# A nanobody against DNA polymerase III subunit beta

The surface covered by this nanobody combined helices, strands and loops, with acidic side chains in one region and hydrophobic and basic ones in another. It belonged to DNA polymerase III subunit beta from Alphaproteobacteria bacterium, possibly a single domain of that protein. All structures and outcomes described here were computed rather than measured.

Target sequence: MDRDQVIRILRENAEELHAMGLAKLYLFGSIARGDAKPADVDLAFEIGGNPDFSLLTQAGAMLRIEELLGKPVDLVERDYLHPRIKNRIEAEMVEVF

Starting nanobody: DVQLVESGGGLVHPGGSLRLSCAASGRTDRIRAMGWFRQAPGKDREFVAAISWLSGRTYYADSVQGRFTISRDNDKNSVYLQMNSLKPEDTAVYYCAAGYSFKYANDEEAYYYWGRGTQVTVSS

Modelled complex:
Amino acid sequence: MDRDQVIRILRENAEELHAMGLAKLYLFGSIARGDAKPADVDLAFEIGGNPDFSLLTQAGAMLRIEELLGKPVDLVERDYLHPRIKNRIEAEMVEVF
Amino acid sequence: DVQLVESGGGLVHPGGSLRLSCAASGRTDRIRAMGWFRQAPGKDREFVAAISWLSGRTYYADSVQGRFTISRDNDKNSVYLQMNSLKPEDTAVYYCAAGYSFKYANDEEAYYYWGRGTQVTVSS
């Protein structure tokens, strides 16, 4: 599954993912770079200031995206990343929505 | 603010086992990963194992794969490191760490909070 396929599937389901609390979504890591090897799908998100976002909310969104893509997913909150990790992710990320 | 407290270190003979525990307290609602690092005298601190708070997925350093098992107890806000088949080269101070992402879990920079460490000594 390549970058364009991942982005297309996620955009097709954006209304549902927004409803789960993902205000912004970005693809990063090996799929965003176009690496040839099989890899987990790496996604970063923003919650848009929603104070009710929780561990359960994030886990639910991750599981739903895994179902949509048929692949393991790493789902990380952009604003809580350590600055050095955040800089690495932001250097390669591609906006999904 | 998050506080991490390790326990379970000690002296053990080669081939023996120990179980380390780490309890997290404070503002833990955004913690998404916990892990173990170790530092032997005169060496850099190195990754041992990590577990995702979201999925329970685990990741291990090659040197401990198959001998060590990381696990978590959500009710107690705790992680454990079961260390089997211990070798003298496992001798180190073991540190518990916690962060907001499982991505790059083998990198110290992924972790915001650190315990004081617990000594593990493997010797005859």
């Amino acid at each position: 599954m390549d970058r364009d396929q991942v982005i297309r599937i996620l955009r097709e389901n954006a209304e549902e993912l927004h409803a789960m609390g993902l205000a912004k979504l970005y693809l990063f890591g090996s799929i965003a770079r176009g690496d040839a090897k099989p890899a987990d799908v790496d996604l970063a998100f923003e919650i848009g200031g929603n104070p009710d976002f929780s561990l359960l909310t994030q886990a639910g969104a991750m599981l739903r995206i895994e179902e949509l893509l048929g692949k393991p997913v790493d789902l990380v909150e952009r604003d809580y990343l350590h600055p050095r990790i955040k800089n690495r992710i932001e250097a390669e990320m591609v906006e999904v929505f | 603010d998050v506080q991490l407290v390790e326990s379970g270190g000690g002296l053990v003979h080669p081939g023996g086992s120990l179980r380390l525990s780490c309890a997290a307290s404070g503002r833990t609602d955004r913690i998404r990963a916990m892990g173990w690092f170790r530092q032997a005298p005169g060496k850099d601190r190195e990754f041992v194992a990590a577990i995702s708070w979201l999925s329970g997925r685990t990741y291990y350093a090659d040197s401990v794969q198959g001998r060590f098992t990381i696990s978590r107890d959500n009710d107690k806000n705790s992680v454990y490191l079961q260390m089997n088949s211990l070798k003298p080269e496992d001798t180190a101070v073991y540190y518990c760490a916690a962060g907001y992402s499982f991505k790059y879990a083998n990198d110290e920079e992924a972790y915001y909070y650190w315990g004081r460490g617990t000594q593990v000594t493997v010797s005859s």

Numbering ran sequentially along each chain, without an antibody numbering scheme. Each step made substitutions in the parent, the best nanobody up to that point, and was judged against it.

## The acidic patch and its neighbours

Step 1 combined R57Y and Y100W. In CDR2, R57 had formed salt bridges with the target's D40 and D74, while Y100 in CDR3 lay against the target's Y80. The variant was probably a far worse binder, and it could not be placed reliably on the target. Lost charge pairing or a bulkier ring might have been responsible.

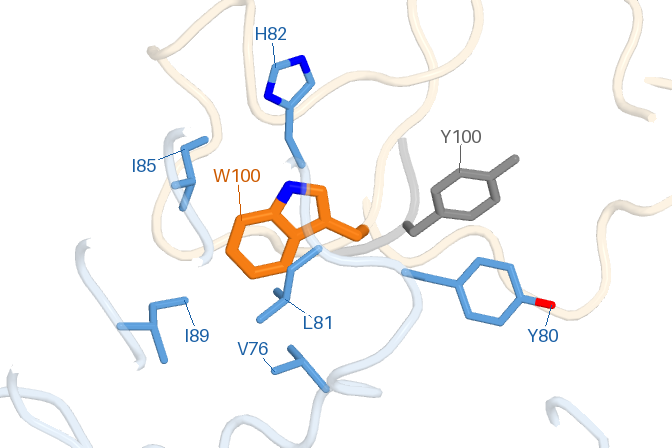
Y100W near the target's Y80, L81 and H82, with the old side chain gray, the new one orange and target residues blue. In every panel, a dashed line is a polar contact in that particular model; the discussion ignores those that don't recur across predictions.

Step 2 made L54D and R57K. L54 had nestled among the target's L55, Q58, A59 and M62, and R57 had bridged its two aspartates. The modelled interface was much poorer than the parent's, with no dependable pose. Lysine preserved the positive charge, but aspartate was plausibly a poor fit for a largely nonpolar patch.

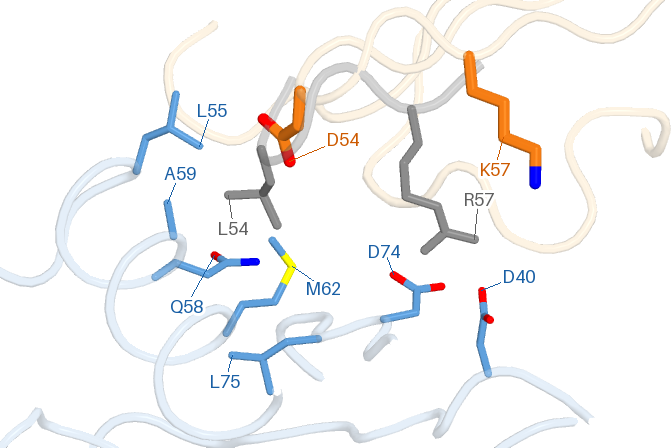
L54D and R57K with the target's D40, L55, Q58, M62 and D74.

Step 3 introduced R32Y, K103W and A110M. R32 in CDR1 had contacted the target's L55 and hydrogen-bonded to its Q58. K103 had rested on the target's F28 and paired with its D42, while A110 grazed its I85. For predicted binding, the set was very harmful and left the pose uncertain. It removed two positive charges and added bulk, either of which could have mattered.

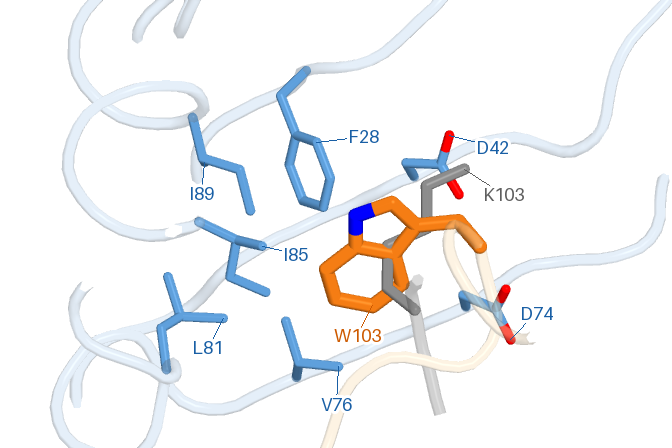
K103W beside the target's F28, D42 and D74.

Step 4 brought R30S, Y100L and K103Y. R30 had formed a salt bridge with the target's E77 and, like Y100, touched its Y80; K103 had met the target's F28 and D42. With these substitutions, the nanobody was predicted to grip far less well, and no convincing complex emerged. Neither serine nor tyrosine could replace a charge pair, a likely part of the cost.

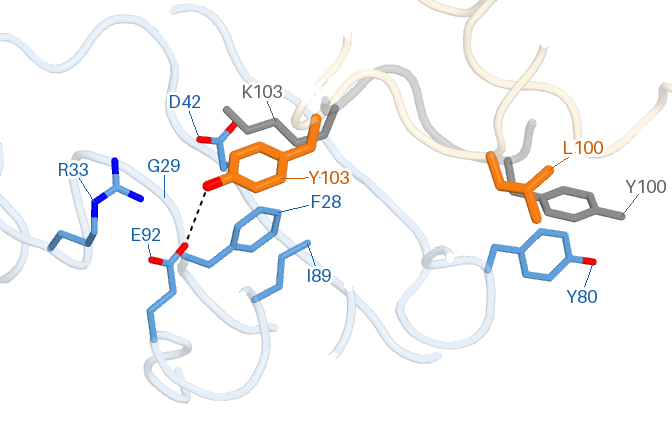
K103Y and Y100L with the target's F28, D42 and Y80.

## CDR3 and the surface from Y80 to R88

Step 5 paired Y100H with E109D. Y100 had leaned on the target's Y80. E109 had hydrogen-bonded to the target's H82 through the backbone, packed against its R84 and I85, and formed salt bridges with its R84 and R88. The result was probably a better binder and became the parent. H100 still met Y80, D109 kept everything except the R88 bridge, and the binder's R30 settled against the target's E77. These small shifts did not clearly explain the gain.

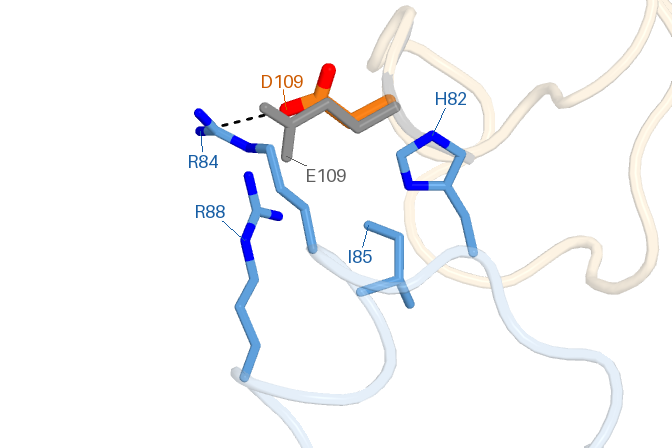
E109D with the target's H82, R84, I85 and R88.

Step 6 made A110T and Y111L, at positions that had only brushed the target's I85 and H82, respectively. The computed interface was weaker than the parent's. T110 now packed on I85, but the binder's D107 lost its salt bridge to the target's R88, K103 left the target's F28, and R30 fitted less closely against its E77. The new contact may have come at the price of a shifted loop.

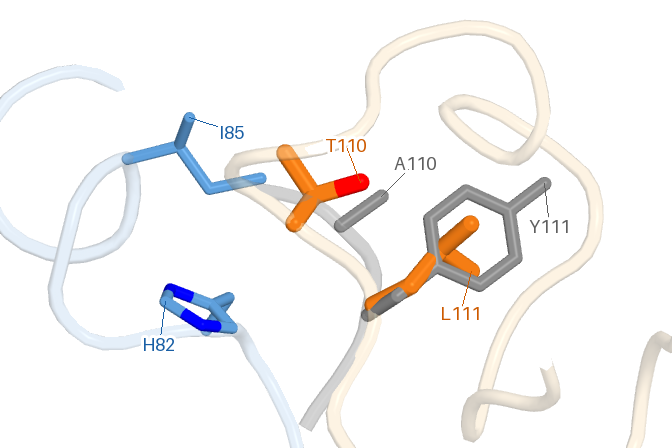
A110T and Y111L near the target's H82 and I85.

Step 7 combined R57S and H100G, altering the partners of the target's D40 and D74 and of its Y80. For predicted binding, the pair was detrimental. S57 made no lasting contact and G100 scarcely reached Y80, so both side chains were probably too small to do the work of those they replaced.

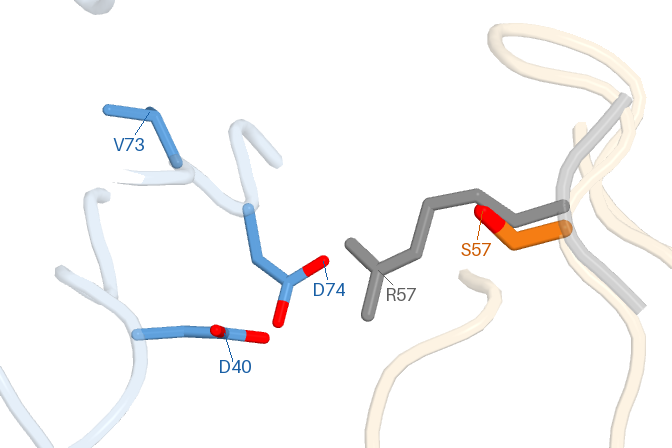
R57S near the target's D40, V73 and D74.

## The CDR1 arginines and the nonpolar contacts

Step 8 introduced R30S, R32K and Y104F. R30 had engaged the target's E77 and Y80, R32 its L55 and Q58, and Y104 its I85. The nanobody was expected to hold the target far less firmly. S30 lost contact, although K32 kept its partners and picked up the E77 salt bridge, and F104 spread over the target's F28, L81, I85 and I89. Elsewhere some contacts formed, but the binder's L54 left the target's A59 and M62, and S101 left its V76. The losses apparently outweighed the gains.

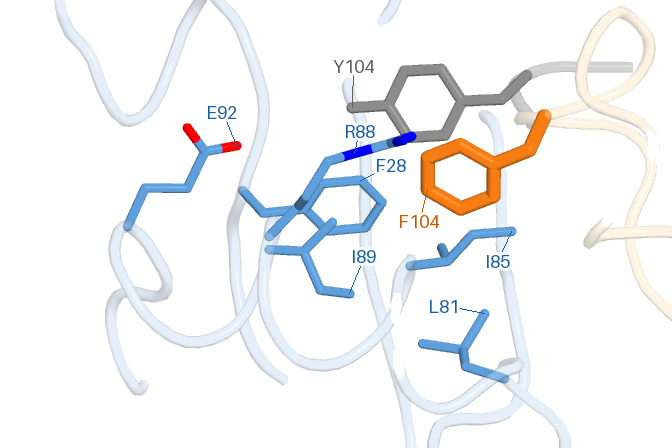
Y104F among the target's F28, L81, I85 and I89.

Step 9 made R32V and L54N. Both original residues had covered the target's L55 and Q58, with L54 extending to its A59 and M62. This was probably a much poorer binder, and its position on the target was unresolved. Valine could not offer arginine's hydrogen bond, and asparagine, like aspartate earlier, may have been too polar for position 54.

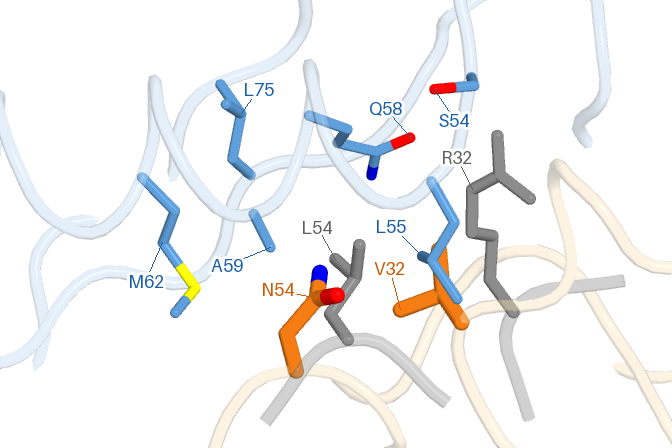
L54N and R32V with the target's L55, Q58, A59 and M62.

Step 10 paired D107Y with Y111G. D107 had formed a salt bridge with the target's R88, and Y111 had skimmed its H82. The predicted interaction fell far below the parent's and yielded no trustworthy pose. Removing the acid may have mattered, as may the flexibility that glycine gave the loop.

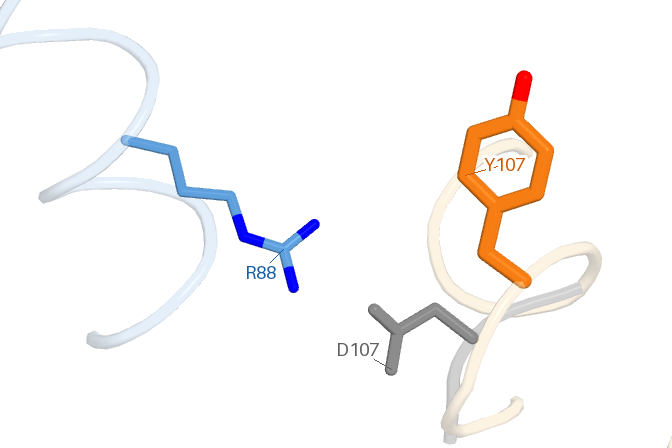
D107Y near the target's R88, with the variant laid onto the earlier design's pose.

Step 11 made S101A and Y104S, where the old side chains had rested on the target's V76 and I85, respectively. For modelled binding, the combination was severely damaging. A101 kept its contact, whereas S104 left I85 and only grazed the target's R88. Loss of the aromatic ring was the likelier cause, though it was not tested alone.

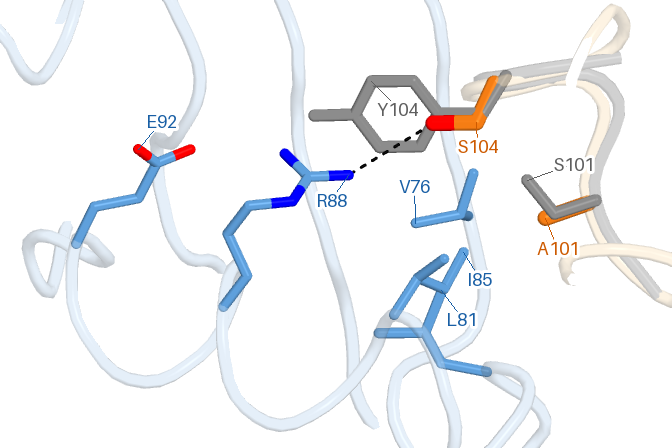
Y104S and S101A with the target's V76, I85 and R88.

Step 12 combined R30P and K103G. R30 had contacted the target's E77 and Y80, and K103 its F28 and D42. The predicted grip was far weaker, with no reliable arrangement of the two chains. Both residues that had paired with these acids were gone, and proline and glycine could also have reshaped the loops.

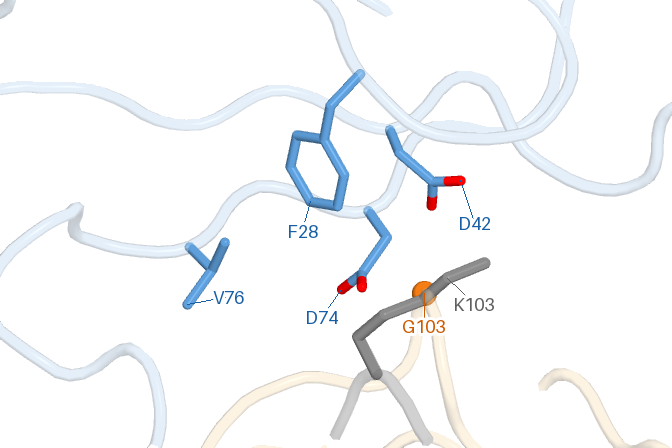
K103G near the target's F28, D42, D74 and V76.

## The rim around M62, Y80 and H82

Step 13 made S55A alone, at a CDR2 serine that had lightly touched the target's M62. It was probably a neutral change, and the parent stayed. Alanine made the same faint contact, suggesting that the hydroxyl had contributed little.

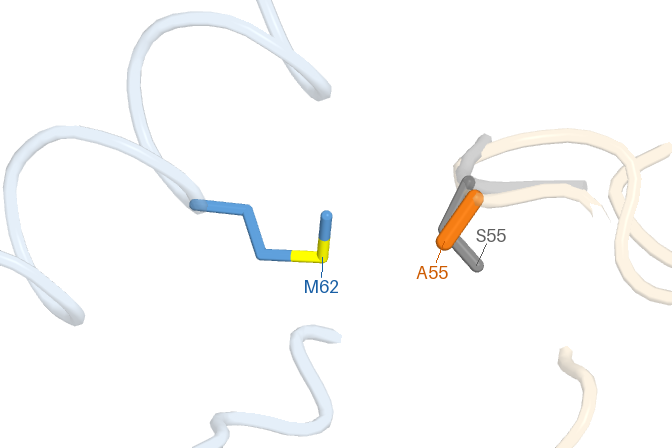
S55A beside the target's M62.

Step 14 made R30L, replacing the arginine that lay against the target's E77 and Y80. The modelled interface was poorer than the parent's. Leucine retained Y80 but lost the E77 salt bridge, and a hydrogen bond to the target's H82 passed from the binder's D109 to its Y112. This single substitution suggested that packing alone was insufficient at position 30.

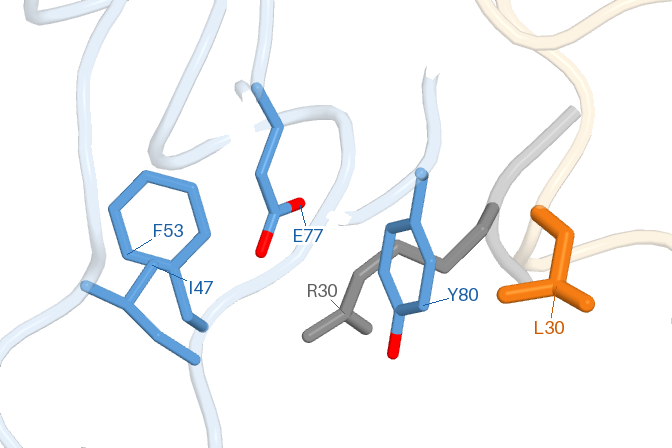
R30L with the target's I47, F53, E77 and Y80.

Step 15 introduced A110Y and Y111W at the marginal contacts with the target's I85 and H82. For predicted binding, they were unfavorable. Y110 packed on I85 and hydrogen-bonded to the target's R88, W111 remained peripheral, and the binder's Y112 bonded to the backbone of the target's Y80. As in step 6, however, D107 lost R88 and K103 lost the target's F28, so a larger residue at 110 may have displaced more useful contacts.

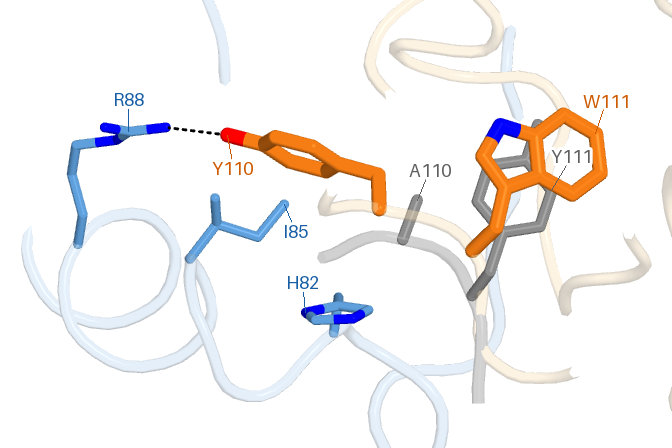
A110Y and Y111W near the target's H82, I85 and R88.

Step 16 made S55N, again at the serine on the fringe of the target's M62. With it, the nanobody was predicted to grip better, and the variant became the parent. Asparagine packed against the methionine, probably because it reached farther than either serine or alanine.

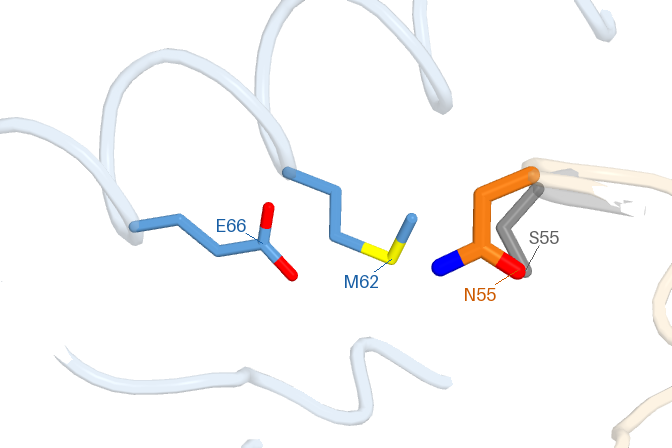
S55N with the target's M62 and E66.

## The basic helix and the interface margins

Step 17 combined D107E, D109E and Y112A. D107 had paired with the target's R88, while D109 had paired with its R84 and touched its I85. Y112 had covered the target's L81 and H82 and hydrogen-bonded to the L81 backbone. The variant was probably a better binder, and all three substitutions were carried forward. Both glutamates kept the salt bridges, E109 added packing on H82, and A112 lost contact. The longer acids may have fitted better once the tyrosine was gone, but no single substitution could be credited.

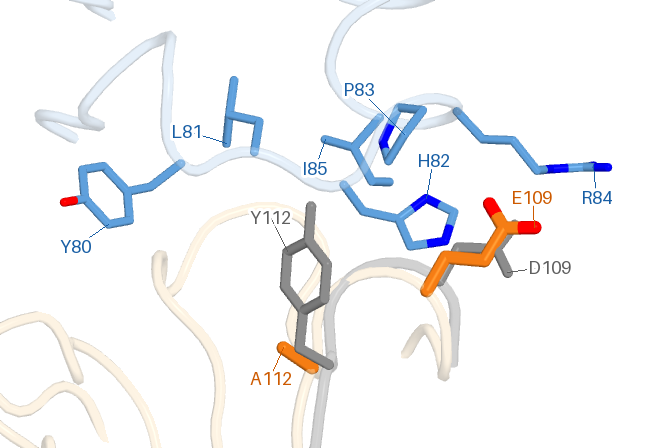
D109E and Y112A along the target's Y80 to I85.

Step 18 made D29S and N106R, at positions with no persistent target contact. The computed interface was about as good as that of the parent, which was retained. Neither new residue engaged the target, probably explaining the indifference, although the binder's Y104 replaced K103 against the target's F28.

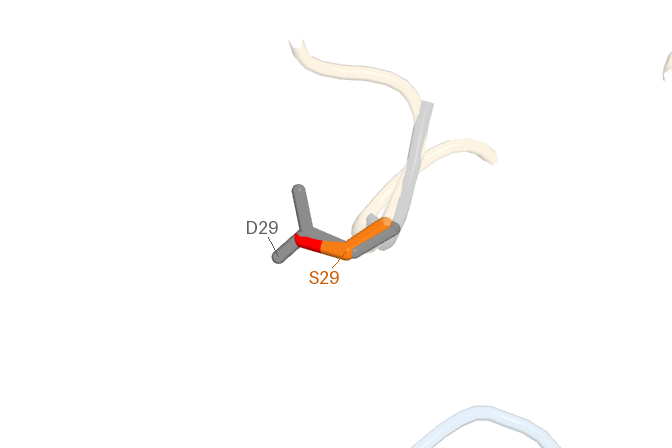
D29S, with no target residue close enough to be drawn.

Step 19 made W53L, replacing a CDR2 tryptophan that had packed on the target's L55. For predicted binding, this was inconsequential, and the parent stood. Leucine hardly reached that residue, suggesting that the ring's contact had added little.

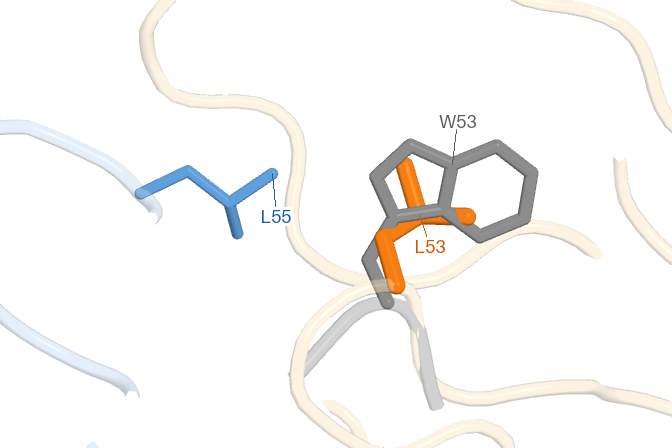
W53L beside the target's L55.

## The interface as a whole

The best design came from step 17. It carried S55N, Y100H, D107E and Y112A, with position 109 back at its original glutamate. It had a confidently modelled interface and was predicted to bind far better than the starting nanobody.

Final nanobody: DVQLVESGGGLVHPGGSLRLSCAASGRTDRIRAMGWFRQAPGKDREFVAAISWLNGRTYYADSVQGRFTISRDNDKNSVYLQMNSLKPEDTAVYYCAAGHSFKYANEEEAYAYWGRGTQVTVSS

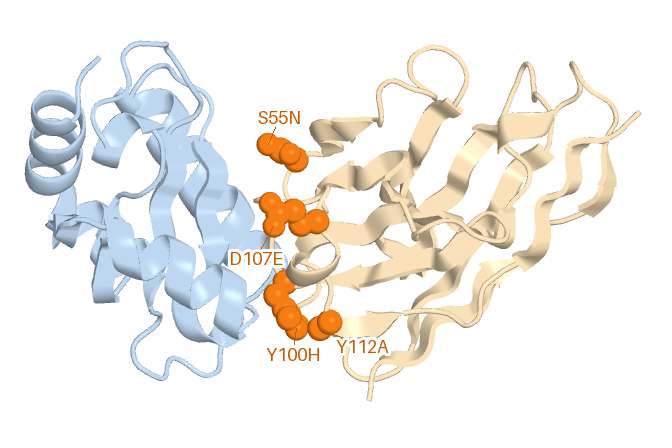
The final complex, with the target pale blue, the binder pale orange and side chains that differ from the start as orange spheres.

The predictions favored long, positively charged binder residues opposite the target's acids: R30 at E77, R57 at D40 and D74, and K103 at D42. Opposite the target's R84 and R88, they favored acids at binder positions 109 and 107. Only R30 was tested alone, so the others rested on combined substitutions.

Alongside these charges, the favored binder placed hydrophobic L54 and hydrogen-bonding R32 on the target's L55 to M62 helix, with N55 reaching M62. It set aromatic Y104 on the target's I85 and I89, and H100 on its Y80. Binder positions 29, 53 and 106 tolerated the replacements tried, and Y112 was dispensable in the best combination.

The predictions argued against removing the charge pairs, making position 54 polar, stripping the ring from 104, or changing 110 and 111 together. On this surface, added contacts were a poor trade when established ones were lost.